Interviewer: The target is a DNA-directed DNA polymerase from Methanohalophilus, possibly just one domain of it.

Target sequence: MPVLDNLADDVIKKTIKRGVSFRQVTLIVITSDFKTQTRNHTLQRAVAEKEILRSNLDKLLTTFLEENKLAIRRIGVRVAGLQEVSSQTTLASYF

Starting minibinder: MSEEVRERVREKVRRIYRENRGDKNFKGLAGVESIYNFFFIYVEGKNGELVPVLIEFDEAENEEEAEEVMLYFLQVLDEVEAEEAAQ

Folding the sequences together gives this model.
């Protein structure tokens, strides 16, 4: 999804600006029968990296679509498990 | 979550809907993304494009409240679309 790339970039910019990283990614969907379902993934460590966020969202969505045949009406995405990072550590963690 | 907070969520979604419904390409509201107290509502176009709109919602004081707010943003998309279609 091209929109996920733009949203992942915005989310990463906001996490960097606030000095935080995340360890949990949650996909929330409302299916065509109006039921809400969630899928979570917990990372081995907190990160603030766009490609990791995007990759996890893609995996959660792909896994969800393999398990469920109903159309998706709404998608929600949340990052959680936030940790503060120092400004020194934040610079080092970008490579 | 208080009813005052719920109404503020609804009003923010109504505003986004109303700001977009005059656009020929507008199809509807598709989803929500959140981090901390930031929320993004996807505005869907008729060609399948999704455009995020950032909403800051600072009434959430912790992760549990932020999750409740996020779930309510997602749920209320259907309510707002139904209201606006009835006009």
């Amino acid at each position: 999804m091209p929109v996920l790339d733009n949203l992942a970039d915005d989310v990463i910019k906001k996490t960097i600006k606030r000095g935080v990283s995340f360890r949990q990614v949650t996909l929330i969907v409302i299916t065509s029968d109006f039921k809400t379902q969630t899928r979570n993934h917990t990372l081995q460590r907190a990160v603030a990296e766009k490609e990791i966020l995007r990759s996890n969202l893609d995996k959660l969505l792909t896994t969800f679509l393999e398990e469920n045949k109903l159309a998706i009406r709404r998608i929600g995405v949340r990052v959680a498990g936030l940790q503060e990072v120092s400004s020194q550590t934040t610079l080092a963690s970008y490579f | 979550m208080s009813e005052e907070v719920r109404e503020r969520v609804r009003e923010k979604v109504r505003r986004i809907y109303r700001e977009n419904r005059g656009d020929k390409n507008f199809k509807g509201l598709a989803g929500v993304e959140s981090i901390y107290n930031f929320f993004f509502i996807y505005v869907e176009g008729k060609n399948g494009e999704l455009v995020p709109v950032l909403i800051e919602f600072d009434e959430a004081e912790n992760e549990e409240e932020a999750e409740e707010v996020m779930l309510y943003f997602l749920q209320v998309l259907d309510e707002v679309e139904a209201e606006e279609a009835a006009q």

All structures here are computed models, and the binding outcomes are predictions drawn from them, not measurements.

The first mutant changes I to T at position 35, M to Q at 70 and D to Q at 78. What happens?

Designer: Predicted affinity decreases. Neither this mutant nor the start docks convincingly, so contacts cannot explain the drop, and no single swap can be blamed.

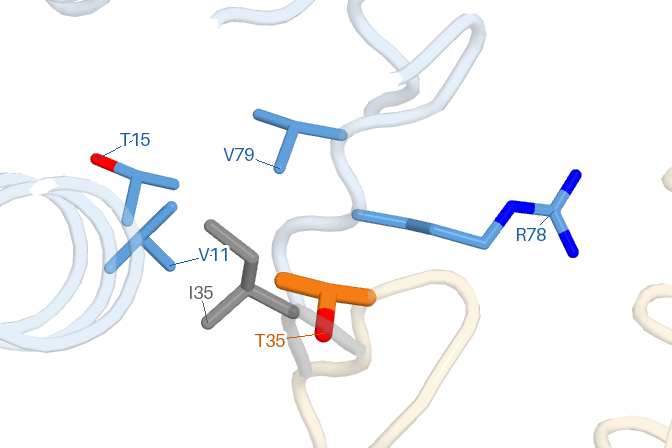
I to T at binder position 35 near target V11, T15, R78 and V79, with the old side chain gray, the new orange and target residues blue. The close-ups each come from a single predicted structure, whose polar contacts are dashed; the description keeps to bonds found in a majority of the models.

Interviewer: What about E to Y at position 63, in the second helix?

Designer: Predicted affinity is essentially unchanged. The placement stays uncertain with either residue, and the start remains the running best.

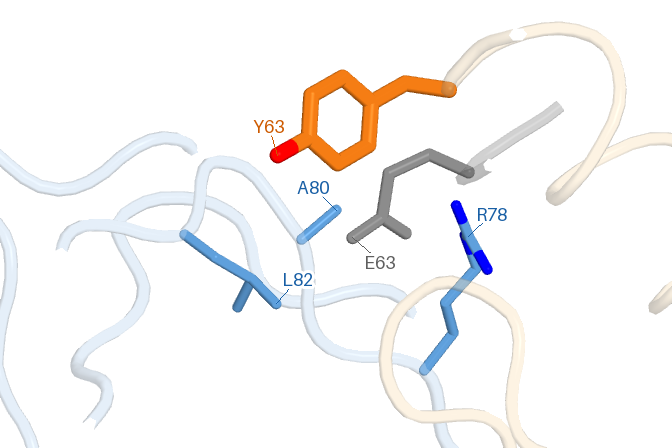
E to Y at binder position 63, with target R78, A80 and L82.

Interviewer: And G to L at position 31, in the first strand?

Designer: That is expected to hurt. With no reliable pose, the reason is unclear.

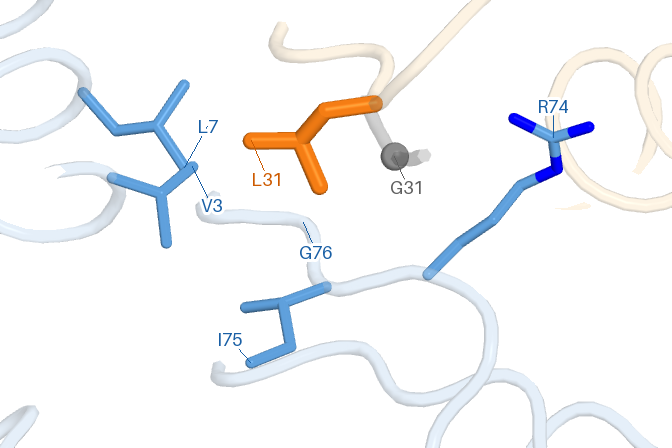
G to L at binder position 31, with target V3, L7, R74, I75 and G76.

Interviewer: Along that strand, S to G at position 34?

Designer: It is predicted to be harmless, but no better. A pose does emerge, with binder G34 making backbone hydrogen bonds to target V77 and V79, but the swap is not kept.

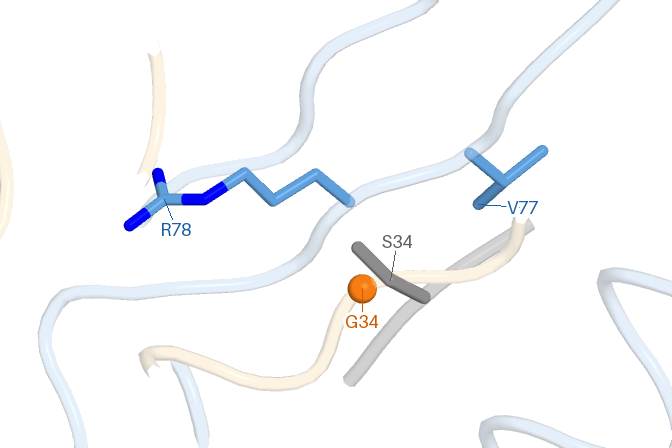
S to G at binder position 34, with target V77 and R78.

Interviewer: How does L to K at position 77, in the second helix, fare?

Designer: It is predicted to impair binding. Neither version settles on the target, so no contact accounts for it.

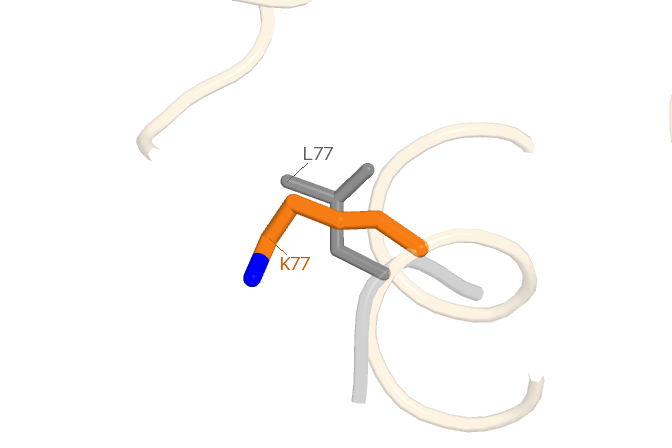
L to K at binder position 77, with the old binder laid onto the new pose.

Interviewer: Y to F at position 36, in a loop?

Designer: Predicted affinity increases, making this the running best. The binder now has a defined pose: its F36 forms backbone hydrogen bonds with target R78 and V79 and rests against L82. Removing the hydroxyl may suit that hydrophobic neighbor.

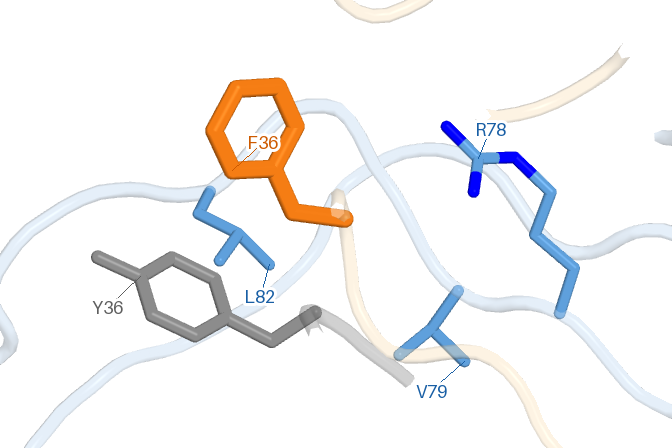
Y to F at binder position 36, with target R78, V79 and L82.

Interviewer: Next come V to A at position 32, L to E at 54 and Q to E at 75.

Designer: Together they are predicted to improve binding greatly, and all are carried forward. In the binder's third strand, L54 has no steady partner, whereas E54 forms a salt bridge with target R18. Binder E75 keeps the glutamine's contact with target I30 and hydrogen bond to T36, and adds packing on T36. Binder A32 retains the backbone bond to target V77 but loses the one to I75. The salt bridge plausibly contributes, though this mutant cannot apportion credit.

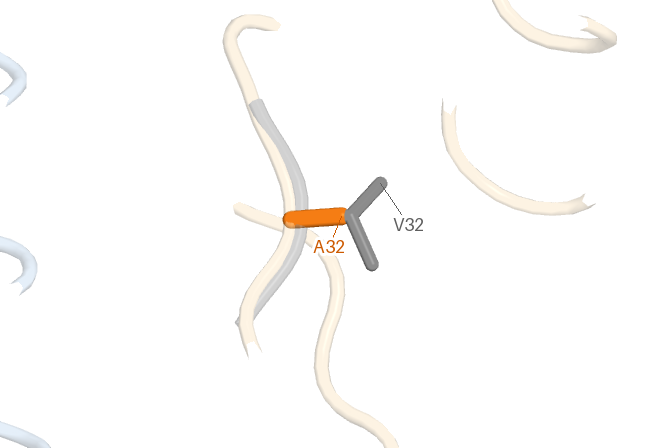
V to A at binder position 32, with no target residue close enough to draw.

Interviewer: Y to S at position 42, in the second strand?

Designer: That is predicted to be very damaging. Binder Y42 lies against target N6 and L7 and hydrogen bonds to the N6 backbone. With serine the pose shifts, and the residue bonds to target R74 and I75 instead. The large ring probably helps anchor the binder against the target helix.

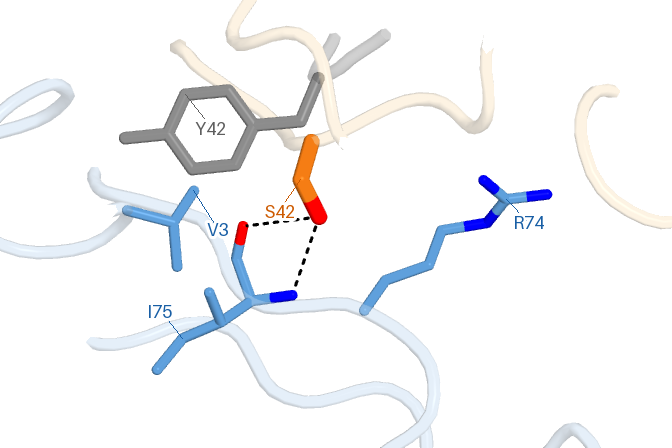
Y to S at binder position 42, with target V3, R74 and I75 and the old binder laid onto the new pose.

Interviewer: L to N at position 29, in the first strand?

Designer: Predicted affinity falls sharply. The backbone of binder L29 hydrogen bonds to target R74, while N29 only grazes target K14 in a shifted pose that also loses the pairing of binder A32 with target V77. Leucine may help hold the strand in place.

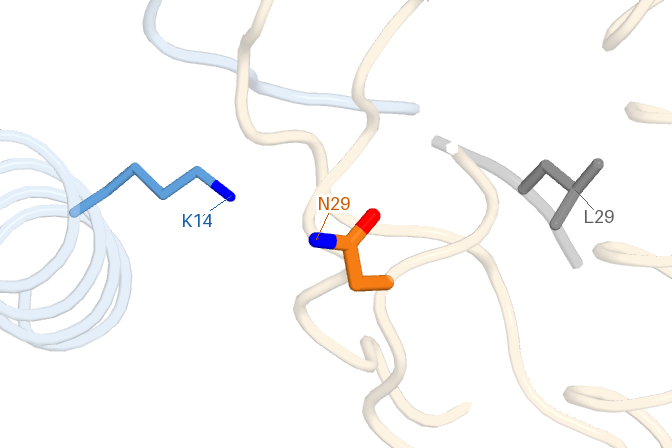
L to N at binder position 29, with target K14 and the old binder laid onto the new pose.

Interviewer: What does E to K at position 54 do?

Designer: It is expected to hurt badly. The salt bridge to target R18 disappears, and lysine finds no lasting partner. This suggests that an acid suits the spot, while another positive charge beside the arginine does not.

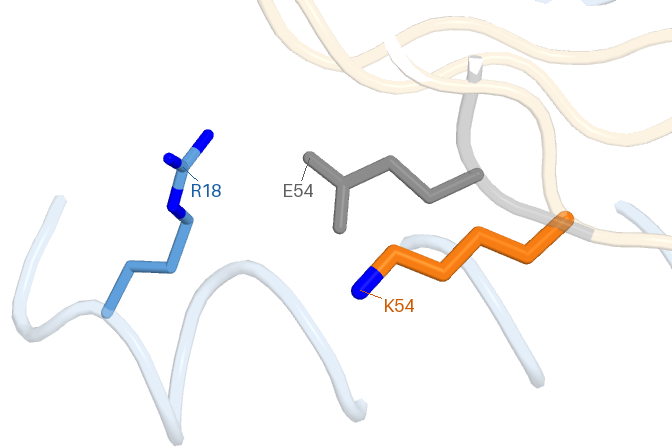
E to K at binder position 54, with target R18.

Interviewer: A to G at position 32?

Designer: The prediction is a large loss of affinity. Binder G32 keeps the backbone bond to target V77 and regains the one to I75, but binder L74 loses contact with target R74, I75 and G76. Glycine's flexibility may unsettle the strand and the nearby helix.

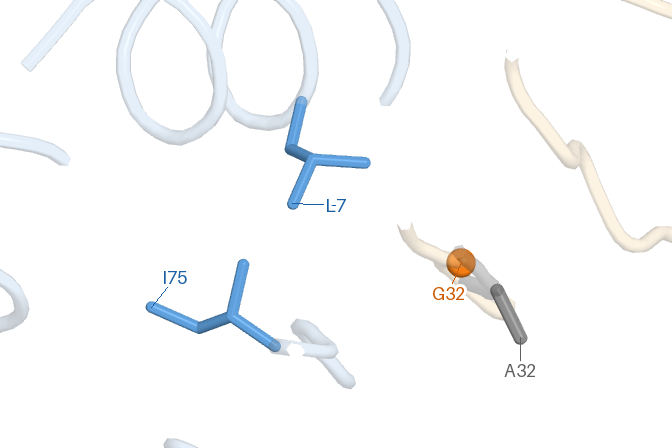
A to G at binder position 32, with target L7 and I75.

Interviewer: Now L to F at position 29, G to R at 31 and F to L at 40.

Designer: The combination is predicted to be very harmful. Binder F29 keeps the backbone bond to target R74, and R31 reaches target V3 and L7, where glycine only brushes I75. But binder L40 loses the phenylalanine's contact with target K14, and binder F36 comes away from target V79 and L82. Any of the swaps could be responsible.

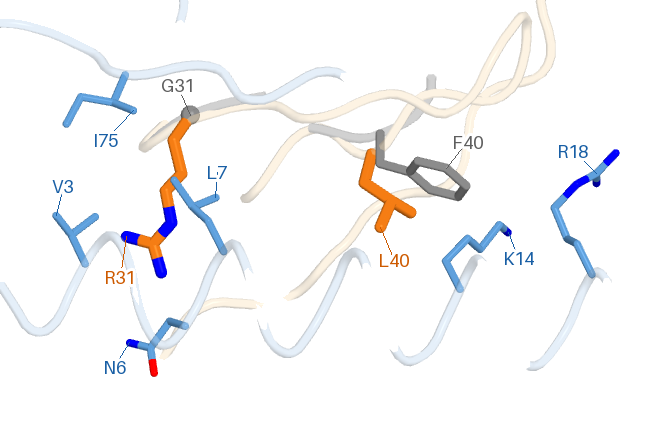
G to R at binder position 31 and F to L at 40, with target V3, N6, L7, K14, R18 and I75.

Interviewer: L to F at position 77?

Designer: It is predicted to impair binding severely. Both residues lie against target R74, but elsewhere binder F36 and Y42 lose hydrogen bonds to target V79 and N6, respectively. Perhaps the bulkier ring disturbs the overall fit.

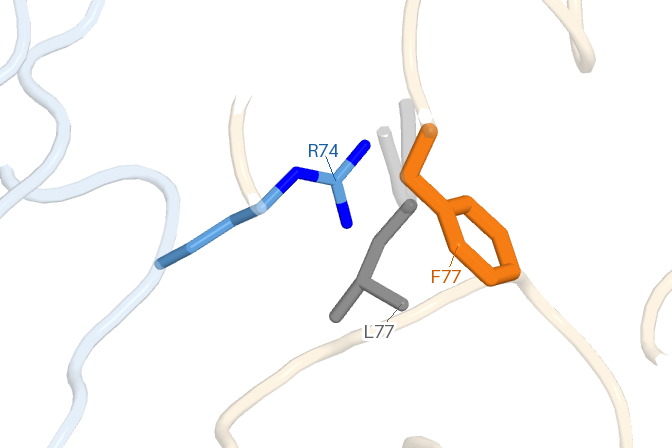
L to F at binder position 77, with target R74.

Interviewer: F to G at position 38, in the second strand?

Designer: Predicted affinity drops steeply. Binder F38 lies against target R18, and with glycine there is no dependable pose at all. An aromatic face suits arginine, and the ring may also support the binder's own sheet.

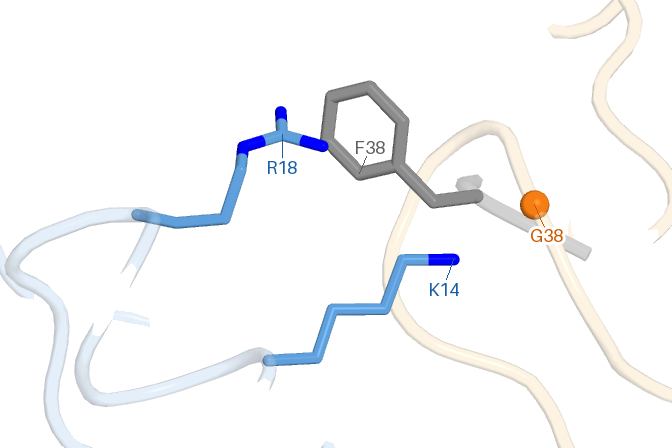
F to G at binder position 38, with target K14 and R18.

Interviewer: F to Y at position 40?

Designer: This is predicted to be helpful and becomes the running best. The ring still rests on target K14, and the residue now also hydrogen bonds to R18. The added hydroxyl has a polar partner here, which probably explains the gain.

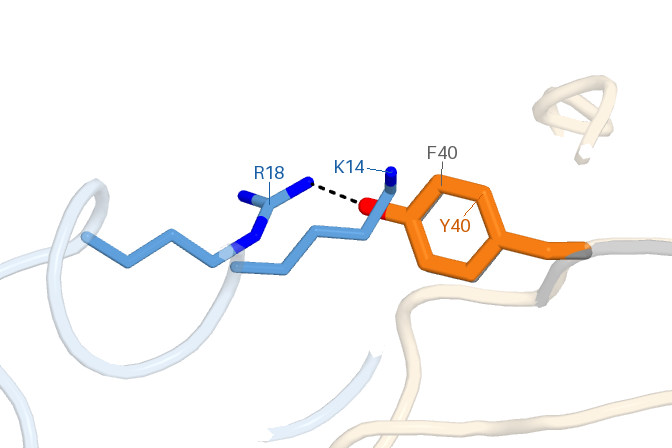
F to Y at binder position 40, with target K14 and R18.

Interviewer: What of E to Q at position 33, L to Y at 74 and E to P at 75?

Designer: That mutant is expected to hurt a great deal. Binder Q33 replaces a like-charge encounter with target D10 by a hydrogen bond. However, binder Y74 loses leucine's contact with target I75, P75 gives up target I30 and T36, and backbone bonds to target V77 and V79 vanish. Proline may disrupt the binder's helix, but its effect is not isolated.

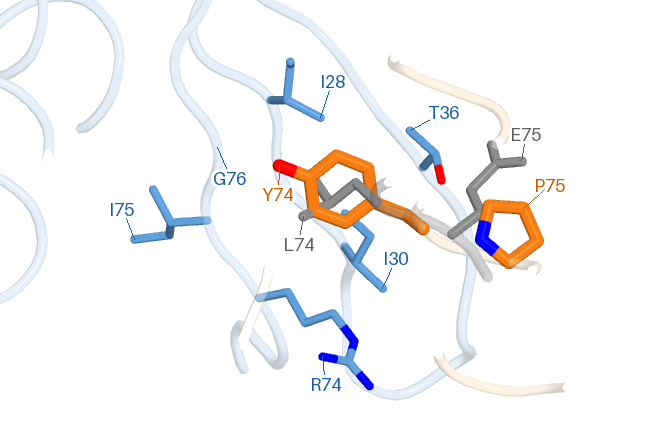
L to Y at binder position 74 and E to P at 75, with target I28, I30, T36, R74, I75 and G76.

Interviewer: And E to F at position 33?

Designer: It is predicted to be advantageous, and it is kept. Binder E33 touches target D10 and V11, putting acid beside acid. F33 keeps both neighbors and extends to target L7, K14 and V77, while binder Y42 gains a hydrogen bond to target D10. Removing the repulsion and covering hydrophobic surface probably outweigh the lost contacts with target V3 and G76.

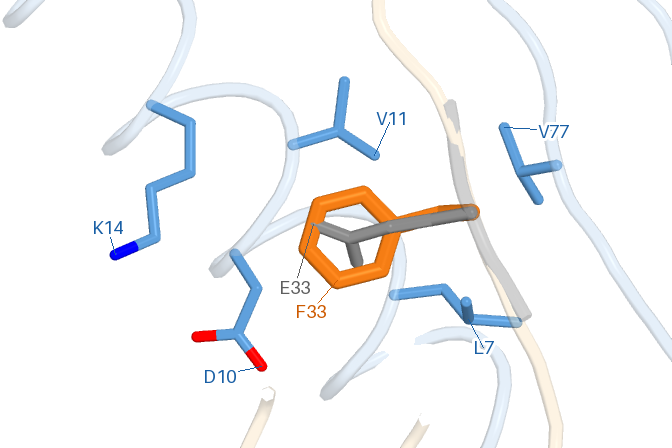
E to F at binder position 33, with target L7, D10, V11, K14 and V77.

Interviewer: Which design is best overall?

Designer: That last mutant, with a confident modeled interface and far higher predicted affinity than the start. Its changed residues are A32, F33, F36, Y40, E54 and E75.

Final sequence: MSEEVRERVREKVRRIYRENRGDKNFKGLAGAFSIFNFFYIYVEGKNGELVPVEIEFDEAENEEEAEEVMLYFLEVLDEVEAEEAAQ

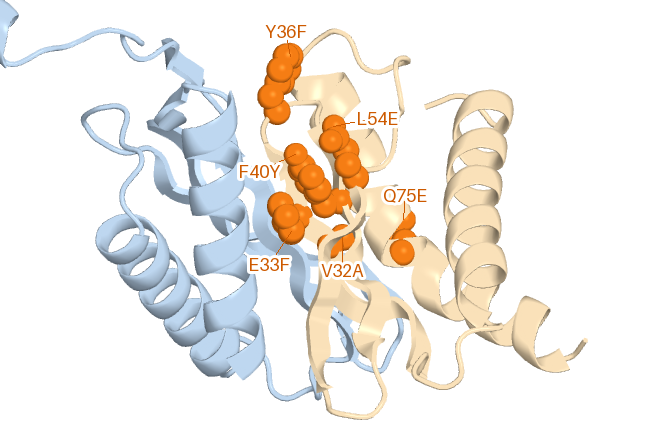
The final complex, with the target pale blue, the binder pale orange and side chains that differ from the start as orange spheres.

Interviewer: So what does this target want from a binder?

Designer: The predictions favor backbone pairing of binder positions 32, 34 and 36 with target V77 and V79, with alanine preferred to glycine at 32 and phenylalanine at 36 against target L82. Along the target helix they favor aromatics: binder F33 over target L7 and V11, Y42 by target N6 and D10, Y40 on target K14, and F38 on target R18, which also pairs with binder E54.

In the final model, binder L74 covers target I28 and I30, binder E75 bonds to target T36, and binder D78 and E81 form salt bridges with target R74, though none of these is tested alone.

The predictions argue against shrinking binder residues 38 or 42, replacing the leucines at 29 or 77 with the alternatives tried, and placing like charges beside target D10 or R18.